Client: My starting design is a nanobody against a VOC domain-containing protein.

Target: MSVRRVVPDLQSDALEENRTFYGLLGFEEVMNLGWVMTLASPANPTAQLTFMTHDKTAPVTPDMSIEVDDVDTVHAALLAAGAEIVRPLRDEEWGVRRFFVKDPNDRVVNVLSHRAPPREAVNEATNEAKNEVDES

Nanobody: QVQLVESGGGLVQAGGSLRLSCAASGSISNFFLMGWYRQAPGKQRELVATITSGGTTYYADSVKGRFTISRDNAKNTVYLQMNSLKPEDTAVYYCRHFSTVLFGQDDYWGQGTQVTVSS

Folding the sequences together gives this model.
């Protein structure tokens, strides 16, 4: 069980201003769907920031996204520890499996895995960051 | 899924040049950043260069001024032009794809191509 990435999810209605500010730190915009924008470091590409006006894919907006190798094992461990699950573990149409949980400071943490099953992951390929909202 | 195929490696004398290619095959939907890493015998894999879909580049200090990364978005292909090669550049070179955490596919490594620079 290991953490692969940690990305802050920052609520904002000032996406352009944040693009400019974090651009001075070395980030570059790599995705923008209007309601969500991701910035990434070209020098360290797993260093990412996400800005959302709101989360169109969930009833609550997370404060951070943590990618893990095995989301099912992490989910079971957090349940056994009595953590408050605020969005149930489920598969999303764009190819992630995730749940939302509160941390001890009431932050909402999106815990997710991208790993499709090796051979049975038939076309869970992602489009330009989001395929289920813009099903064309 | 996406597969990355590196080519263009080989044996070259110091001071020479090589051009590496990394072609993506399979279904590609989201391709925001590509890069080259290298691993010399007994060393950790290290970042060499990255390029965003918009053309912004990054280079490790050890290769600045000698290597140029470029991208042909229509072909989903990334190139590494390596000039003024040194024996220290001897390594297996790997191509890599990066995705966003929220909507991404897994990060992918290529299979690697050997570059050997002789004195």

How does it sit?

Consultant: Its CDR3 lies across the target's strands, with Phe103 against target Met31, Trp35, Val36 and Trp94. CDR1 and CDR2 meet target Glu28, Val30 and the Pro42–Pro45 loop. Numbering is sequential along each chain, not an antibody scheme. Every structure and outcome here is computed, not measured.

Client: The first trial is T52P+Y58D+F98Y+G104H. Binder Thr52 touches target Glu28, Tyr58 touches Pro42 and Ala43, Phe98 touches Pro45, and Gly104's backbone bonds to His114. Could this boost predicted binding?

Consultant: No, it is predicted to reduce binding sharply. No reliable pose emerges, so no single edit can be blamed.

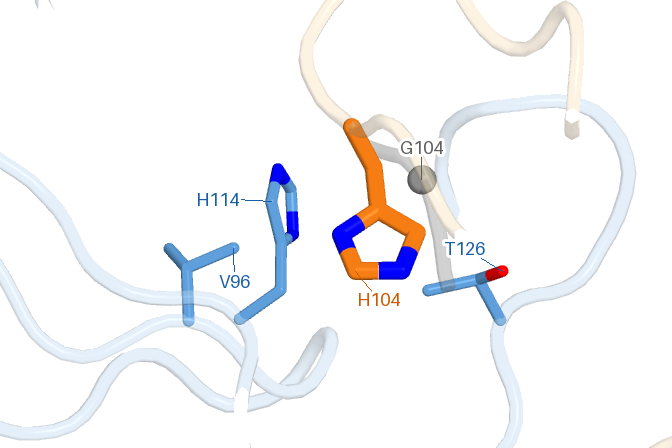
G104H overlaid on the starting pose near target Val96 and His114, with the old side chain gray, the new orange and the target blue. In every panel, a dashed line is a polar contact in that particular model; the discussion ignores those that don't recur across predictions.

Client: How would S99T+T100I+V101T+Q105M change engagement? Ser99's backbone bonds to target Arg5 and Gln48, Thr100 touches Met31 and Thr38, Val101 touches Arg5, Val7 and Leu112 and bonds to Gln48 and His114, and Gln105 grazes Thr126.

Consultant: It strengthens predicted engagement, and this becomes the working design. Thr99 hydrogen-bonds to target His114, Ile100 adds Val30, and binder Asp106 and Asp107 pair with target Arg4 and Arg5, though the bonds from binder positions 101 and 104 to His114 go. Extra nonpolar packing and charge pairing may both help.

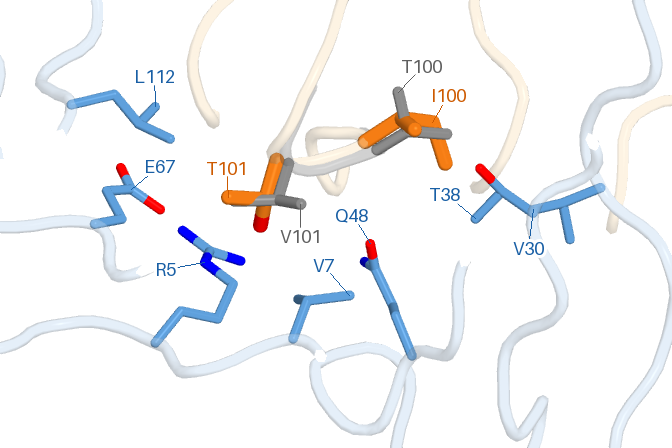
V101T and T100I near target Val7, Val30, Thr38 and Gln48.

Client: Is Y58I+F98S+F103V+D107E a poorer binder? Tyr58 and Phe98 rest on the target's proline loop, Phe103 on its tryptophan patch, and Asp107 pairs with its Arg4 and Arg5.

Consultant: Yes, far poorer in prediction, with no dependable pose. Removing so much aromatic surface may be the cause.

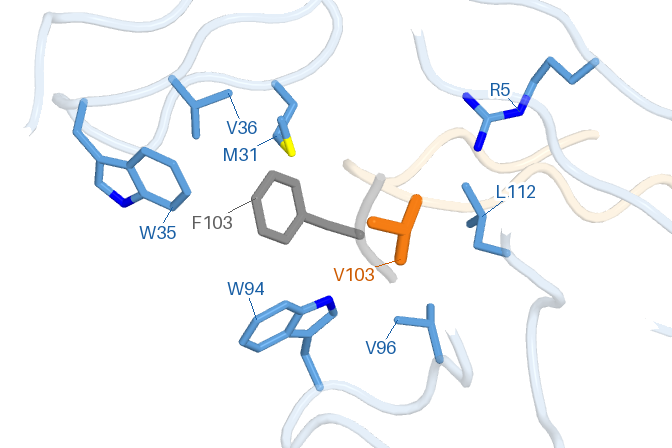
F103V near target Met31, Trp35, Val36 and Trp94.

Client: Would you keep or drop L102S+F103Y+D107E+Y108T? Leu102 touches target Thr50 and bonds to Trp94, Phe103 and Asp107 sit as before, and Tyr108 has no steady partner.

Consultant: Drop it; predicted binding suffers badly and placement is uncertain. A more polar loop tip may suit this greasy surface poorly.

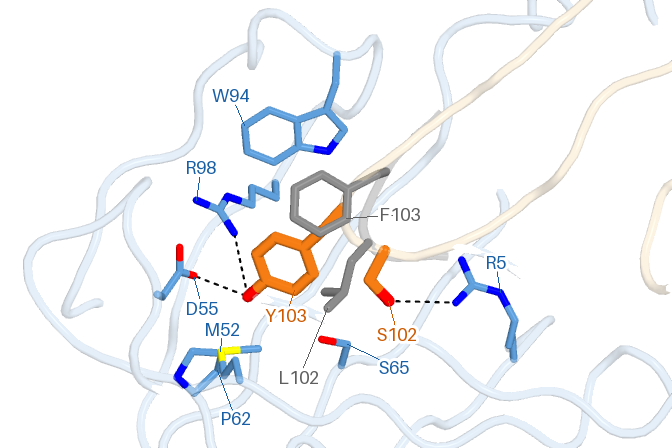
F103Y and L102S near target Met52, Ser65 and Trp94.

Client: Evaluate the effect of F32L+S53F+L102V+F103W on affinity. Phe32 touches target Val30 and Met31, Ser53 grazes Val30, and Leu102 and Phe103 both meet Trp94.

Consultant: Predicted affinity falls steeply, without a settled pose. The replacements are all hydrophobic, so shape probably matters too.

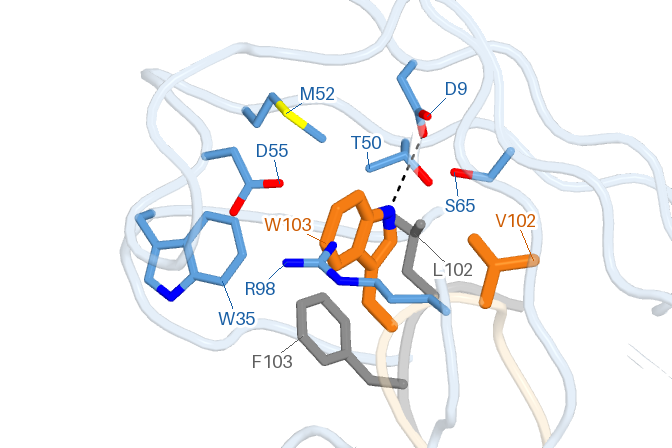
F103W and L102V near target Trp35, Thr50 and Met52.

Client: Does Y58L+D106G strengthen binding? Tyr58 touches target Pro42 and Ala43; Asp106 pairs with Arg4 and touches His114, but lies near the like-charged Glu67.

Consultant: No, modelled binding gets much weaker, with no credible pose. Losing the ring or salt bridge may outweigh any relief from repulsion.

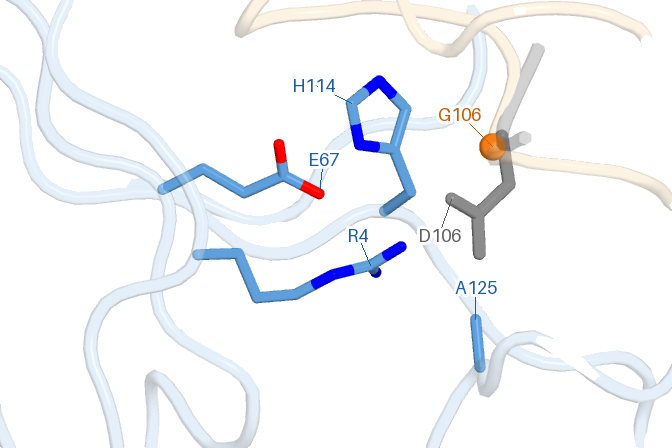
D106G overlaid on the working design's pose near target Arg4, Glu67 and His114.

Client: Could L33Y+T57R boost predicted binding? Leu33 touches target Val30 and Pro45, while Thr57 has no steady partner.

Consultant: Yes, it is predicted to boost binding greatly, and becomes the working design. Tyr33 lies against target Pro42 and Pro45 and hydrogen-bonds to Ser41's backbone. The pose shifts, CDR3 resettles, and binder Thr52 bonds to target Glu28. Rings pack well on prolines and Arg57 finds no steady partner, so tyrosine is the likelier contributor, though it isn't tested alone.

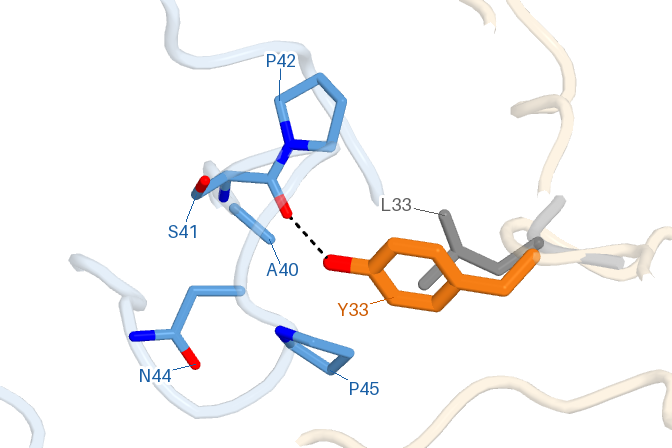
L33Y near target Ser41, Pro42 and Pro45, with the earlier binder overlaid on the variant's pose.

Client: How would Y33N+Y58W change engagement? Tyr33 holds that target loop, and Tyr58 now touches only its Ala43.

Consultant: It greatly weakens predicted engagement, leaving no trustworthy pose. Asparagine can hydrogen-bond, but probably lacks tyrosine's reach and flat face.

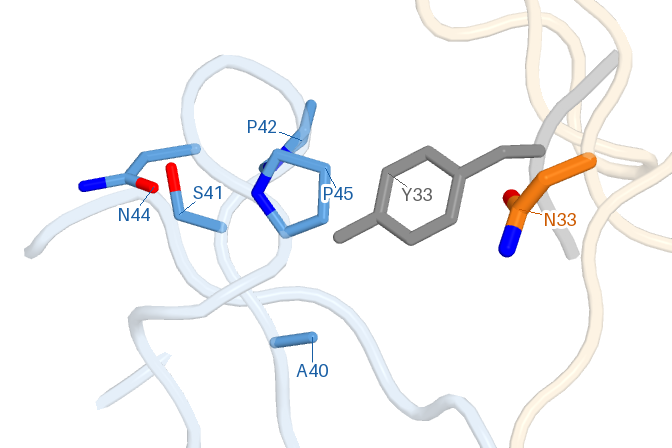
Y33N overlaid on the working design's pose near target Ser41, Pro42 and Pro45.

Client: Is Y33I+F98Y+I100G+G104R a poorer binder? Tyr33 and Phe98 share target Pro45, Ile100 now touches Arg5 and His114 and bonds to Gln48, and Gly104 grazes Trp94, Val96 and His114.

Consultant: Yes, it is expected to be far poorer, and its placement is unresolved. It may lose packing on both the target's loop and strands.

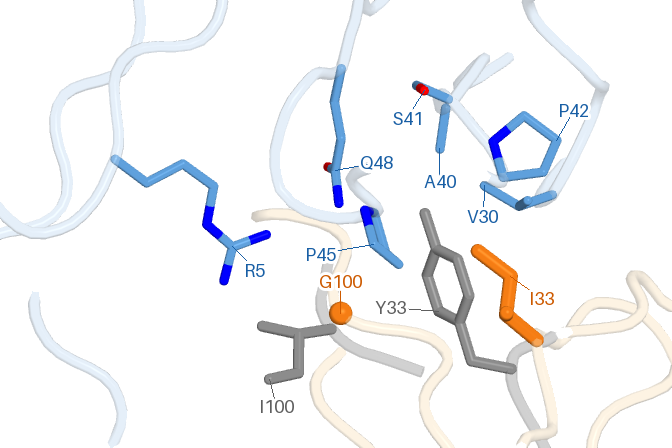
Y33I and I100G near target Arg5, Pro42, Pro45 and Gln48.

Client: Would you keep I28N+F103Y? Ile28 has no steady partner; Phe103 touches target Met31, Trp35, Val36 and Trp94.

Consultant: Drop it; predicted binding suffers. Tyr103 keeps those neighbors, but the pose shifts, breaking the bonds from binder Tyr33 to target Ser41 and binder Thr101 to target His114. The added hydroxyl may fit poorly, although I28N could also contribute.

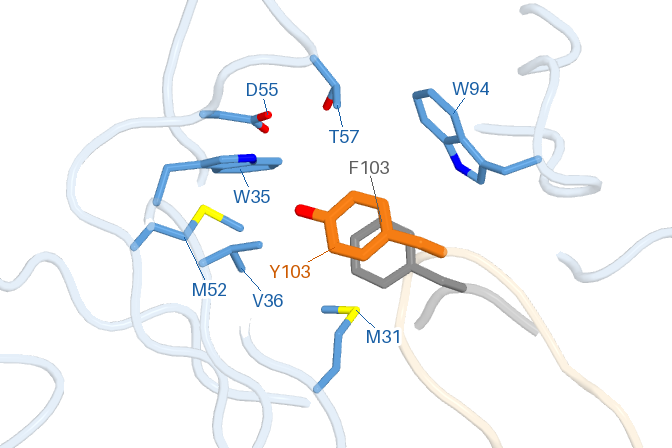
F103Y near target Met31, Trp35, Val36 and Trp94.

Client: Evaluate Y33L+I100L+T101Y+L102G. Tyr33 and Ile100 sit as before, Thr101 touches target Thr38 and bonds to His114, and Leu102 covers Val7, Thr50 and Ser65.

Consultant: Predicted affinity decreases sharply, and no clear pose forms. Glycine cannot fill leucine's space, which is one of several possible causes.

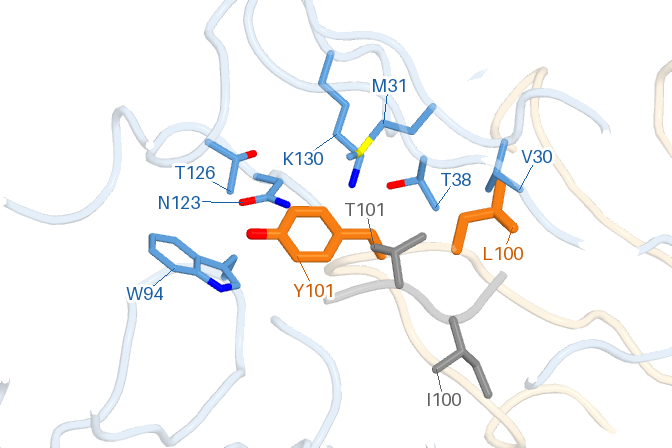
T101Y and I100L overlaid on the working design's pose near target Met31, Thr38 and Trp94.

Client: Does N30S+M105R strengthen binding? Asn30 has no steady partner, and Met105 rests on target His114.

Consultant: No, predicted binding gets much weaker. Ser30 only brushes target Val30 and Arg105 finds no steady contact. As the pose shifts, binder Ile100 and Thr101 also let go of His114, suggesting that methionine helps seat CDR3 there.

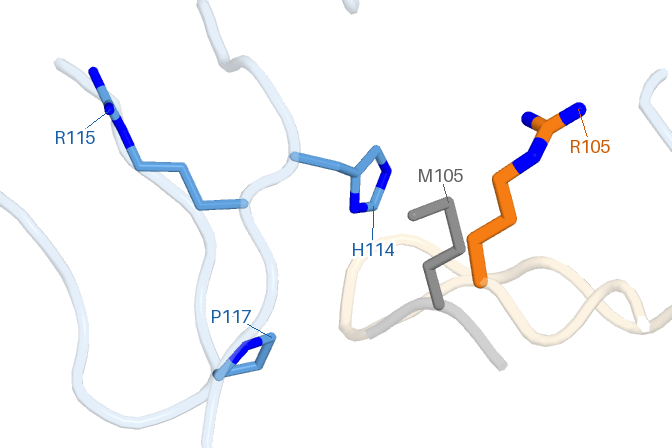
M105R near target His114, Arg115 and Pro117.

Client: Could I100N+L102I+G104A+M105T boost predicted binding? Ile100, Gly104 and Met105 surround target His114, and Leu102 covers Val7, Thr50 and Ser65.

Consultant: No, it is expected to reduce binding greatly, with no convincing pose. Polar replacements may erode the packing around His114.

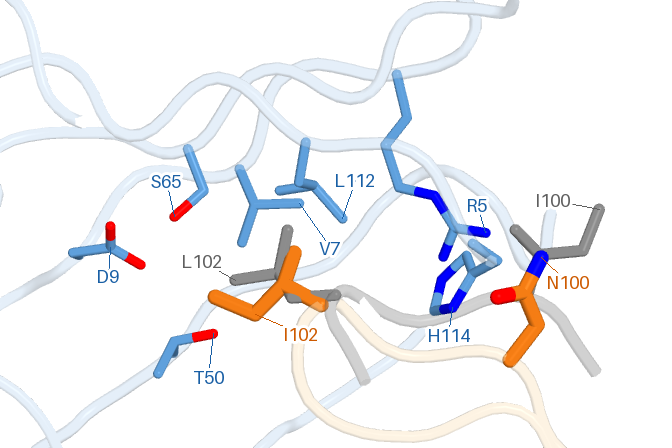
L102I and I100N near target Arg5, Val7, Thr50 and His114.

Client: How would S29E+T52R+F98M+G104Y change engagement? Ser29 has no steady partner, Thr52 bonds to target Glu28 and touches Pro42, Phe98 touches Pro45, and Gly104 grazes Trp94, Val96 and His114.

Consultant: It weakens modelled engagement severely. Arginine or tyrosine may crowd the interface, but without a reliable pose that is conjecture.

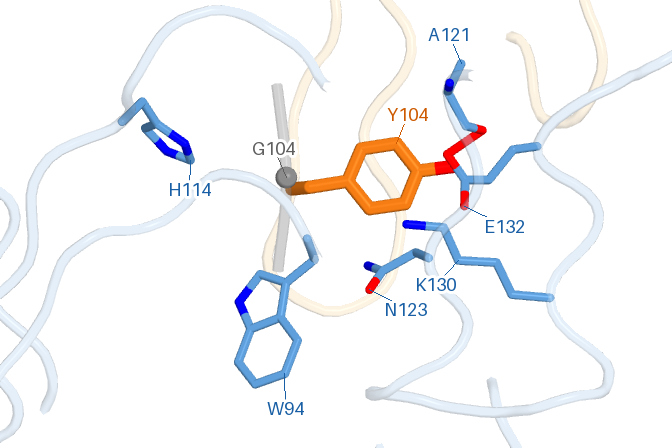
G104Y overlaid on the working design's pose near target Trp94 and His114.

Client: Is Y33L+I100G+T101Y+G104A a poorer binder? Tyr33 holds the target's proline loop, and the other three all reach its His114.

Consultant: Yes, far poorer in prediction, and it docks differently. Leu33 keeps only target Pro45, Gly100 skims Met31, Tyr101 meets Trp94, and Ala104's backbone bonds to His114. These new contacts apparently cannot replace the lost ones.

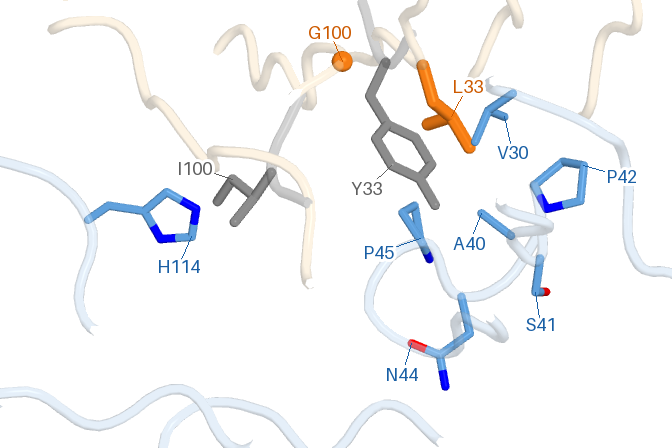
Y33L and I100G near target Val30, Pro42, Pro45 and His114.

Client: Would you keep N30S+Y33L+F103V+M105E? Asn30 has no steady partner, Tyr33 holds the target's proline loop, Phe103 its tryptophan patch, and Met105 its His114.

Consultant: Drop it; predicted binding suffers heavily. In a shifted pose, Leu33 loses target Ser41 and Pro42, Val103 loses Trp35 and Val36, and Glu105 hardly reaches His114. Thinner packing across these sites is the probable reason.

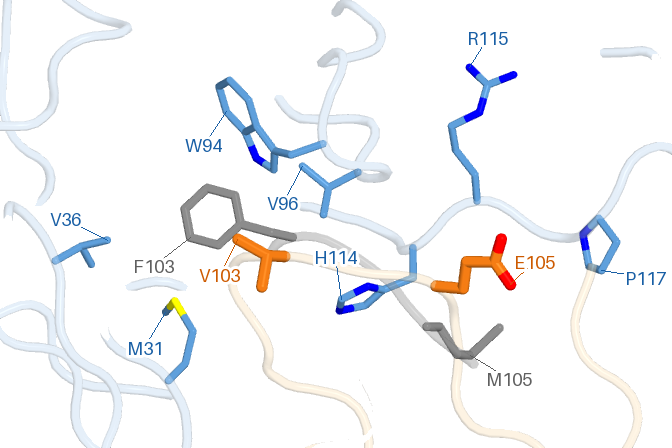
F103V and M105E near target Met31, Val36, Trp94 and His114.

Client: Which design comes out best?

Consultant: The one carrying L33Y+T57R+S99T+T100I+V101T+Q105M. It is predicted to bind far better than the start, with a confidently modelled interface.

Its sequence: QVQLVESGGGLVQAGGSLRLSCAASGSISNFFYMGWYRQAPGKQRELVATITSGGTRYYADSVKGRFTISRDNAKNTVYLQMNSLKPEDTAVYYCRHFTITLFGMDDYWGQGTQVTVSS

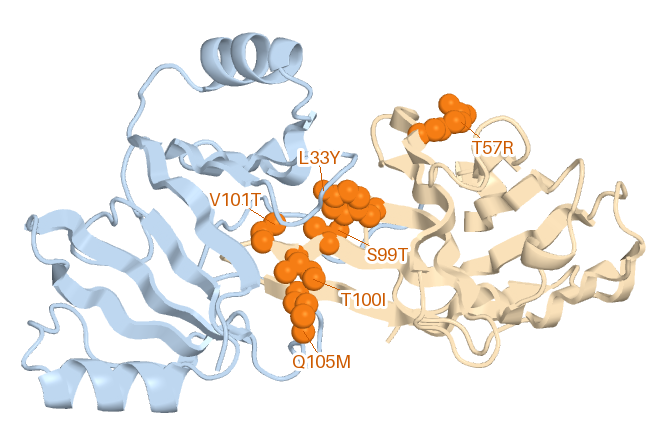
The final complex, target pale blue and binder pale orange, with side chains that differ from the start as orange spheres.

Client: So what does this target want from a binder?

Consultant: The predictions favor a grip on two regions. At the target's proline loop, they favor binder Tyr33, offering both a ring and a hydrogen bond, supported by aromatic Phe98 and Tyr58. Nearby, the small hydroxyl side chains of binder Thr52 and Thr56 bond to target Glu28, while binder Phe32 covers Val30.

Across the strands, they favor a mostly nonpolar CDR3: Ile100 and Met105 against target His114, Leu102 over Val7 and Thr50, and Phe103 among Met31, Trp35, Val36 and Trp94. The backbones of binder Ile100 and Thr101 bond to target Gln48 and His114.

They disfavor smaller side chains at binder position 33, replacing Leu102 or Phe103, charge at 105, and anything larger than glycine at 104. These edits all come in combinations, so each individual preference remains an inference.